The target is the type IV secretion protein Rhs from Kingella kingae.

Target sequence: MIFKKQPAHWVRALTAQECQLLRPIFRNSIRYESVRVVCGQFLPLQAAYTAMSPNGSIYLPPALFCDDFANAHTVQKNLFVHECVHVWQYGLGYPVLRCGVCLALQGGYFRQRAYRYQDYLATRTHLSRFNMEQQARMIADYFTLGDEFAEQRKSITPILQTFLQQPNNSALLPTHMRCT

Starting minibinder sequence: DPFLFLVAFLLLAAQEWLRENGRADFDLGDPEISSEEKRKALKEFAIDVLYENGVLSLDQIDDLLDRMKAAGVY

Backbone model:
Amino acid sequence: MIFKKQPAHWVRALTAQECQLLRPIFRNSIRYESVRVVCGQFLPLQAAYTAMSPNGSIYLPPALFCDDFANAHTVQKNLFVHECVHVWQYGLGYPVLRCGVCLALQGGYFRQRAYRYQDYLATRTHLSRFNMEQQARMIADYFTLGDEFAEQRKSITPILQTFLQQPNNSALLPTHMRCT
Amino acid sequence: DPFLFLVAFLLLAAQEWLRENGRADFDLGDPEISSEEKRKALKEFAIDVLYENGVLSLDQIDDLLDRMKAAGVY
């Protein structure tokens, strides 16, 4: 059910360059050798442009798949780091798949409602106050976007302070499952 | 179809939940398991995950399960 198409390398480990991209972000909080990048859908009827990382591996439809995300342009790196946040959440014990159902039933995936973190930067002072998709987008934006993001990055830095110091910390995981 | 996608999502999450709760041999896709048994397991999942987290009320859970049954999911 998980795999619908198989190019020559549809299941692979992280590349050395991908690990070099991720280690400054996640440090020792991910078992990098255990992560798999799968070319294929995780869910039946998954949209052709939707990635999912529900179980410690990254499932990418063919349109999103890259042999090496570390050498890809910013949009692809942003996506890759976003999915790696879900790998990080899963590895620390967060129920990513079940939380996804909770967000879906709240309409959180409609027009990306569950991903919007910017409205809460003034009132939420710790990463754990953001849901799993807000965390993933925030961290991916923080580490992959360029100088045009510099002012937003200043607002995010204090919220990420504990993550930046030591990401191997389950207290960073979301404390709620609301889509806002 | 948004409903069919949601149903697929829910079934995979329920199957994971069953494994973590010591029921790894209960396969929601097994045609030998009755609709009544599947509904009971799905409702236990929905109460523990959806109701307890304030996502759906008990009535909304029953409505969701009724719609899944009518669609032939279980």

All structures and binding effects described here were predicted by computation, not measured in a laboratory.

## Variant 1: Asn53 to Glu

Binder Asn53, which lay in helix 2 against target Met177, was changed to Glu. The variant ranked lower than the starting design, which remained the running best. Its placement on the target was uncertain, but a charged carboxylate may be a poorer neighbor for methionine than a neutral amide.

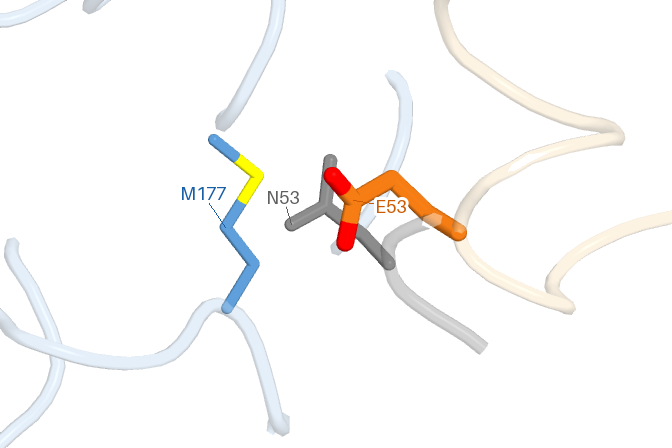
Asn53 to Glu beside target Met177, with the old side chain in gray, the new one in orange and the target residue in blue. Here and below, any dashes link polar atoms that lie close in one sampled model; the text goes by what most predictions agree on, which may be fewer bonds.

## Variant 2: Trp17 to Asp

In binder helix 1, Trp17 rested against target Arg98. Changing it to Asp was predicted to weaken binding greatly. No reliable model of the complex emerged. Although aspartate can attract arginine, it probably could not replace the broad aromatic surface that tryptophan offered.

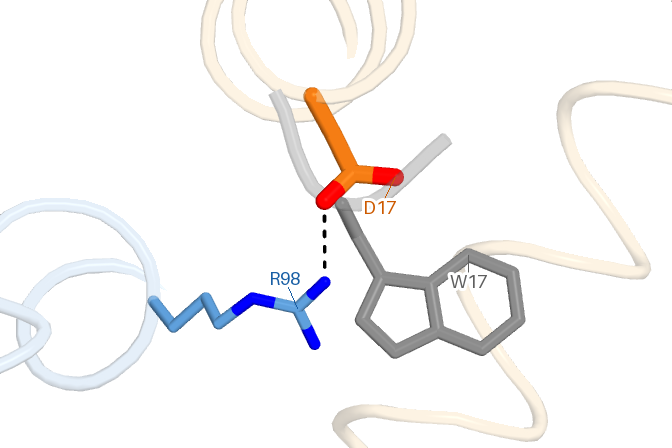
Trp17 to Asp, shown with target Arg98.

## Variant 3: Glu16 to Met

Met replaced binder Glu16, a helix 1 residue that touched target Leu97 and formed a salt bridge with target Arg98. The change was expected to reduce affinity sharply. The new contacts could not be assigned, but an uncharged methionine cannot form a salt bridge, which may explain the loss.

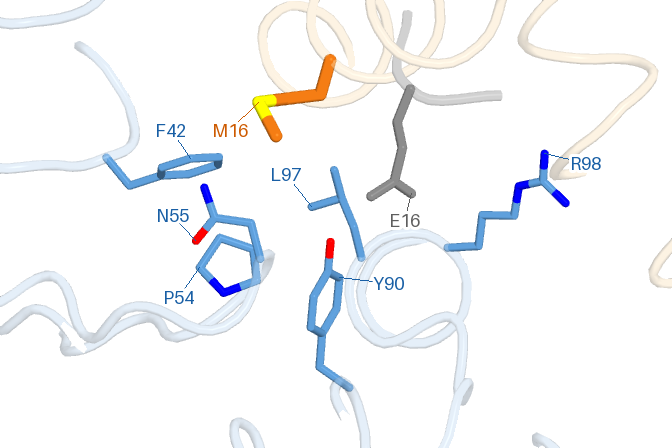
Glu16 to Met among target residues including Phe42, Leu97 and Arg98.

## Variant 4: Glu16 to Ile

The same binder glutamate, in contact with target Leu97 and Arg98, was next changed to Ile. This variant ranked lower than the running best, and its binding geometry was unresolved. Any hydrophobic contact with Leu97 apparently failed to make up for the missing charge.

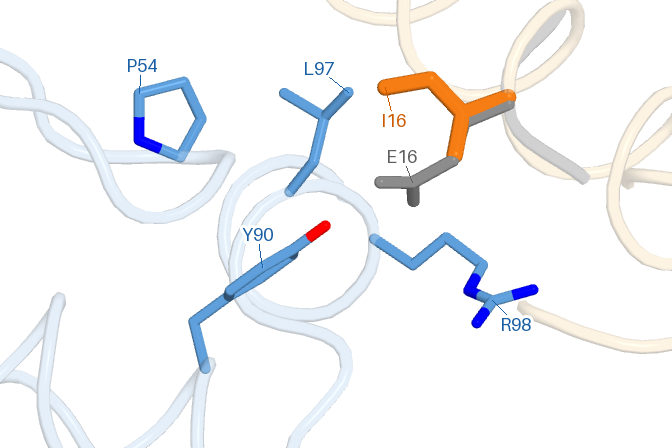
Glu16 to Ile, laid onto the earlier design's pose near target Pro54, Tyr90, Leu97 and Arg98.

## Variant 5: Leu10 to Ile

Binder Leu10, in helix 1, only grazed target Val101. Its change to Ile was predicted to strengthen binding, and this variant became the running best. Ile10 made equally marginal contact with Val101, so the contacts did not explain the gain.

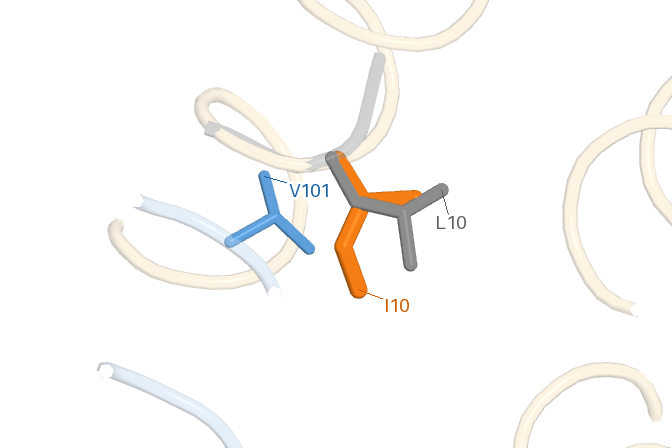
Leu10 to Ile next to target Val101.

## Variant 6: Leu50 to Lys

With Ile10 carried forward, binder Leu50 was changed to Lys. The leucine had projected from helix 2 onto Cys102 and Leu105 of a target helix. The variant ranked far lower and could not be positioned reliably. A charged amine was probably costly to bury against this nonpolar patch.

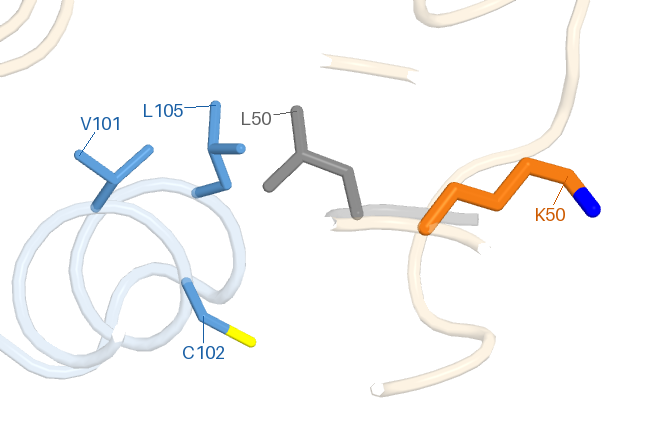
Leu50 to Lys, with target Val101, Cys102 and Leu105.

## Variant 7: Val49 to Trp

Val49, in binder helix 2, lay against target Arg98 and was changed to Trp. A large reduction in affinity was predicted, with no dependable bound structure. Binder Trp17 and Phe45 already flanked that arginine, perhaps leaving no room for another large ring.

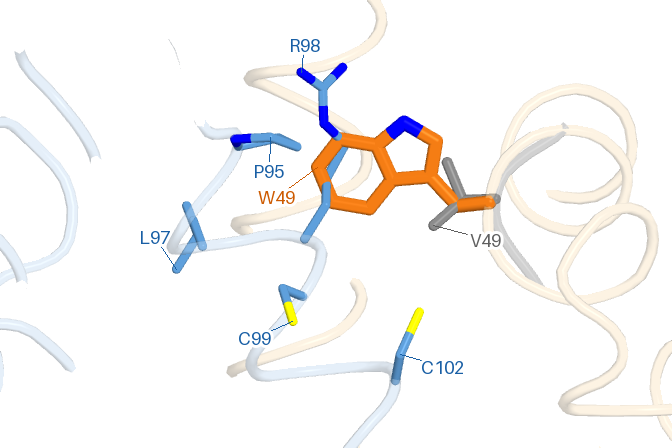
Val49 to Trp, superimposed on the earlier design's pose near target Leu97, Arg98, Cys99 and Cys102.

## Variant 8: Ala13 to Leu

Binder Ala13, which met target Leu97 and Arg98 from helix 1, was changed to Leu. The result ranked far below the running best. Its contacts were uncertain, but where a methyl group already reaches the target, a longer side chain is likely to push the helices apart.

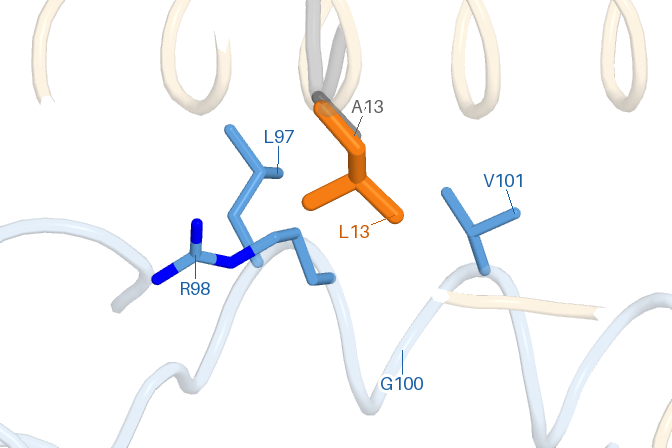
Ala13 to Leu, overlaid on the earlier design's pose with target Leu97, Arg98, Gly100 and Val101.

## Variant 9: Leu6 to Gly

Gly took the place of binder Leu6, a helix 1 residue in contact with target Leu105. Binding was predicted to weaken substantially, and the complex could not be modelled with confidence. Glycine removes the hydrophobic side chain and also tends to destabilize helices, so either effect could have contributed.

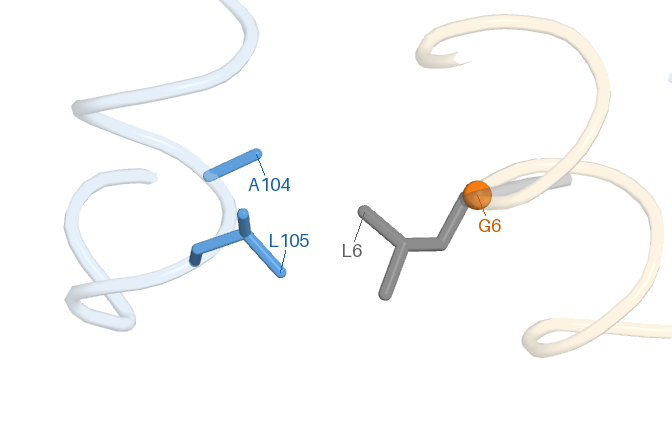
Leu6 to Gly beside target Ala104 and Leu105.

## Variant 10: Glu16 to Leu

Binder Glu16 was changed to Leu. In the model of the running best, the glutamate touched target Leu97, although the salt bridge to target Arg98 was absent. The variant ranked far lower and gave no trustworthy pose. Met, Ile and Leu had now all fared worse, suggesting a preference for a polar or acidic group near Arg98, even if the bridge did not appear in every model.

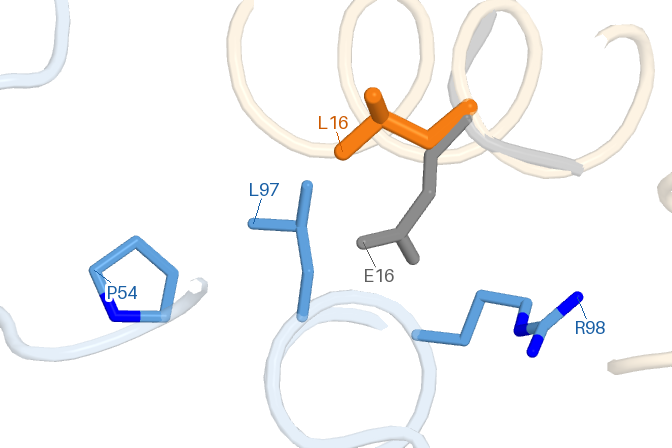
Leu16 in place of Glu, laid onto the earlier design's pose with target Pro54, Leu97 and Arg98.

## Variant 11: Leu4 to Tyr

Leu4, early in binder helix 1, made only glancing contact with target Leu45. Changing it to Tyr left predicted affinity essentially unchanged, and Leu4 was retained. The tyrosine did settle against Leu45, but added contact at what may be an exposed edge seemed to count for little.

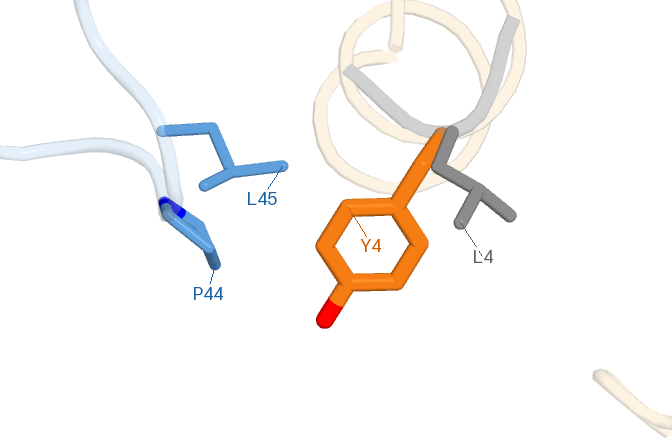
Leu4 to Tyr near target Pro44 and Leu45.

## Variant 12: Leu56 to Trp

Binder Leu56, a loop residue that brushed target Leu105, was changed to Trp. This was expected to reduce affinity, and it was not carried forward. Yet Trp56 packed against Leu105, as did binder Ile10 and Leu64. These added contacts did not account for the result, though the bulky ring may have strained the loop.

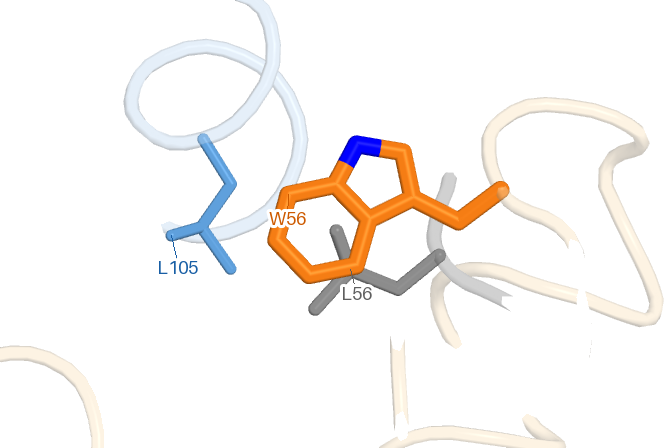
Leu56 to Trp alongside target Leu105.

## Variant 13: Trp17 to Glu

Binder Trp17, the helix 1 neighbor of target Arg98, was this time changed to Glu. The variant ranked far lower, with its bound arrangement left in doubt. Glutamate reaches farther than aspartate, so the poor showing of both pointed to loss of the ring rather than an acid of unsuitable length.

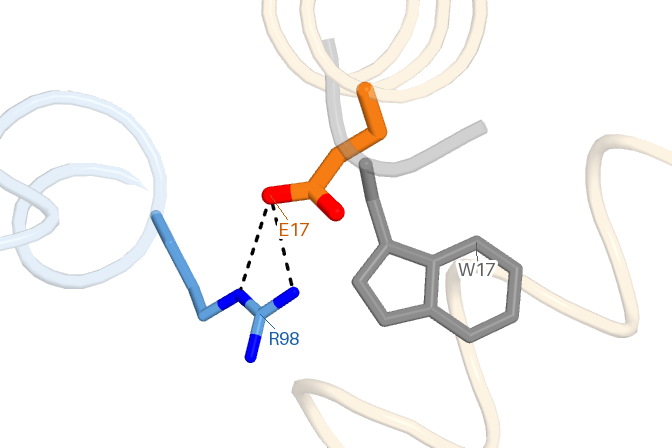
Trp17 to Glu, drawn with target Arg98.

## Variant 14: Phe45 to Glu

Phe45 contacted target Arg98 from binder helix 2 and was changed to Glu. The change was predicted to weaken binding markedly, and no clear pose was obtained. As at binder position 17, an aromatic ring seemed preferable to an acid, perhaps because it both shielded the arginine and supported the binder's fold.

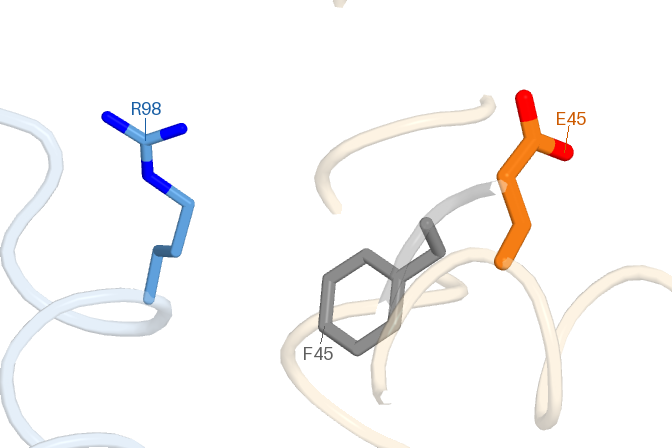
Phe45 to Glu next to target Arg98.

## Variant 15: Leu12 to Phe

Binder Leu12, in helix 1, lay against Phe42 and Leu43 of a target loop. Its change to Phe was expected to enhance affinity, giving a new running best with Ile10 and Phe12. The ring kept those contacts and reached target Pro44, while binder Leu64 gained contact with target Leu105. The broader side chain probably covered the nonpolar loop more fully.

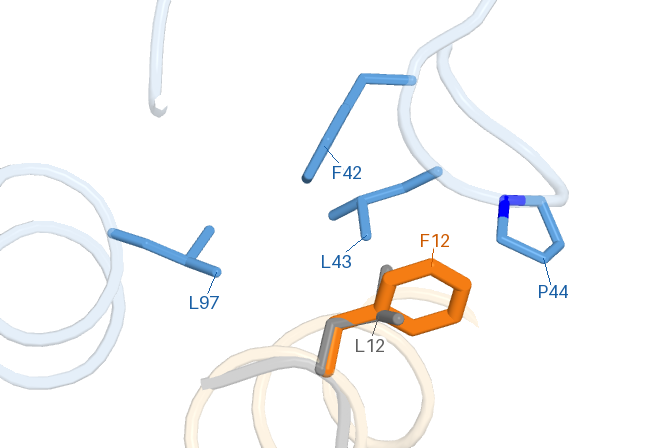
Leu12 to Phe among target Phe42, Leu43, Pro44 and Leu97.

## Variant 16: Glu20 to Leu

Leu replaced binder Glu20, which formed a salt bridge from helix 1 to target Arg98. This variant ranked far lower than the running best. Its interface could not be established, but loss of the charge pair was the simplest explanation.

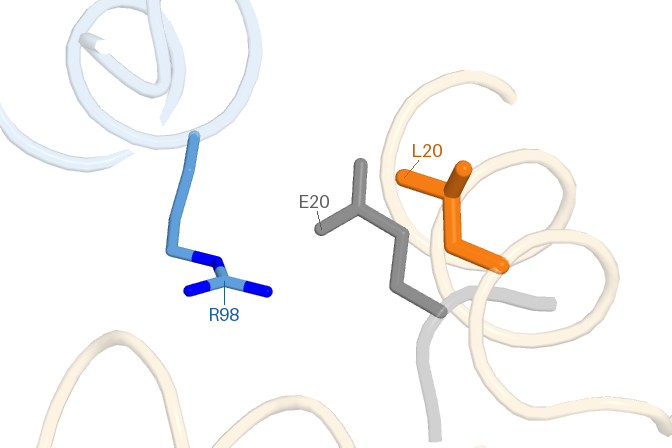
Glu20 to Leu, with target Arg98.

## Variant 17: Phe12 to Tyr

Binder Phe12, resting on target Phe42, Leu43 and Pro44, was changed to Tyr. The variant ranked higher and became the running best. Tyr12 preserved that packing, added target Phe3, and formed hydrogen bonds to the backbone of target Ile2 and Lys4. The hydroxyl was the only chemical difference, and it probably helped by securing the target's N-terminal segment.

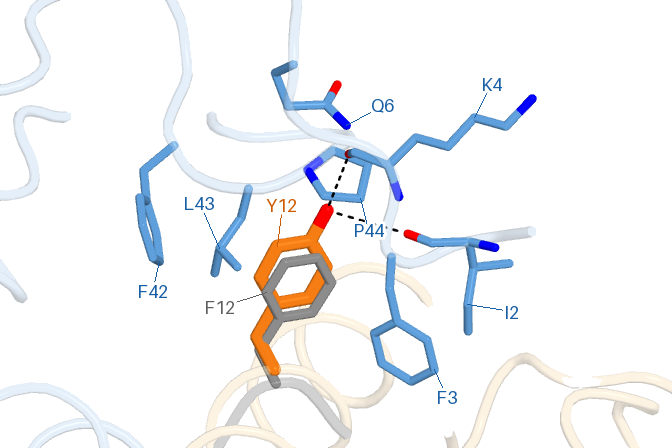
Phe12 to Tyr amid target Ile2, Phe3, Lys4, Phe42, Leu43 and Pro44.

## Variant 18: Asn53 to Leu

Binder Asn53, still against target Met177, was changed to Leu. Affinity was predicted to fall steeply, and the new contacts remained uncertain. Leucine ordinarily suits methionine, so the original contact offered no explanation. Since Glu also ranked lower, asparagine may have served a structural role at the end of helix 2.

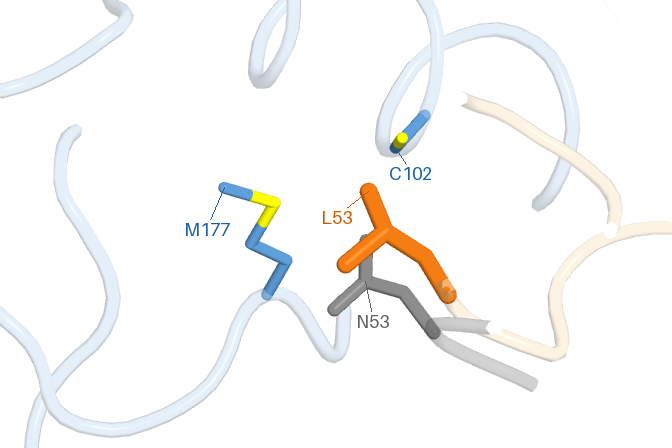
Asn53 to Leu near target Cys102 and Met177.

## The final design

Variant 17 was the best overall and ranked far higher than the starting design. It carried Leu10 to Ile and, by way of Phe, Leu12 to Tyr, and its interface was modelled with confidence.

Final sequence: DPFLFLVAFILYAAQEWLRENGRADFDLGDPEISSEEKRKALKEFAIDVLYENGVLSLDQIDDLLDRMKAAGVY

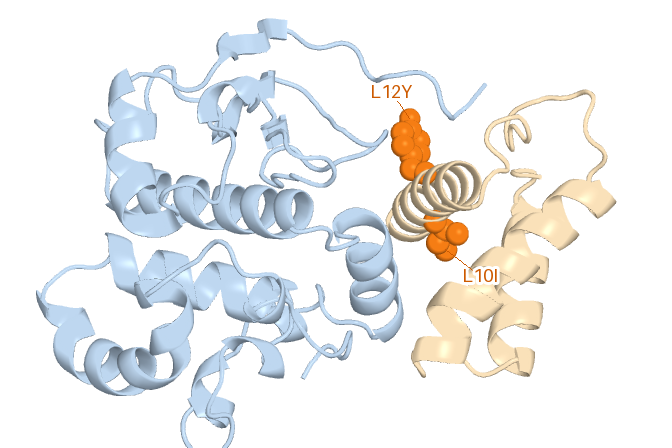
The whole final complex, with the target in pale blue, the binder in pale orange and the side chains that differ from the start as orange spheres.

## What the target wants from a binder

The predictions favored a mixed environment around target Arg98: aromatic rings at binder positions 17 and 45, glutamates at 16 and 20, and compact side chains at 13 and 49. Acids in place of the rings, hydrophobic residues in place of the glutamates, and extra bulk at the compact positions were all disfavored.

On the target's nonpolar helical surface, they favored binder Leu6 and Leu50 against target Leu105, rather than glycine at 6 or lysine at 50. Binder Phe5 and Phe9 also lay on hydrophobic target residues, including Leu43, but were never varied. Ile was preferred to Leu at binder position 10, and Asn to Glu or Leu at 53. Larger rings brought no predicted benefit at binder position 4 and a penalty at 56.

Enlargement was favored at binder position 12, where the best side chain tried was tyrosine, with a ring to cover target Phe42, Leu43 and Pro44 and a hydroxyl to reach the target's N-terminal backbone.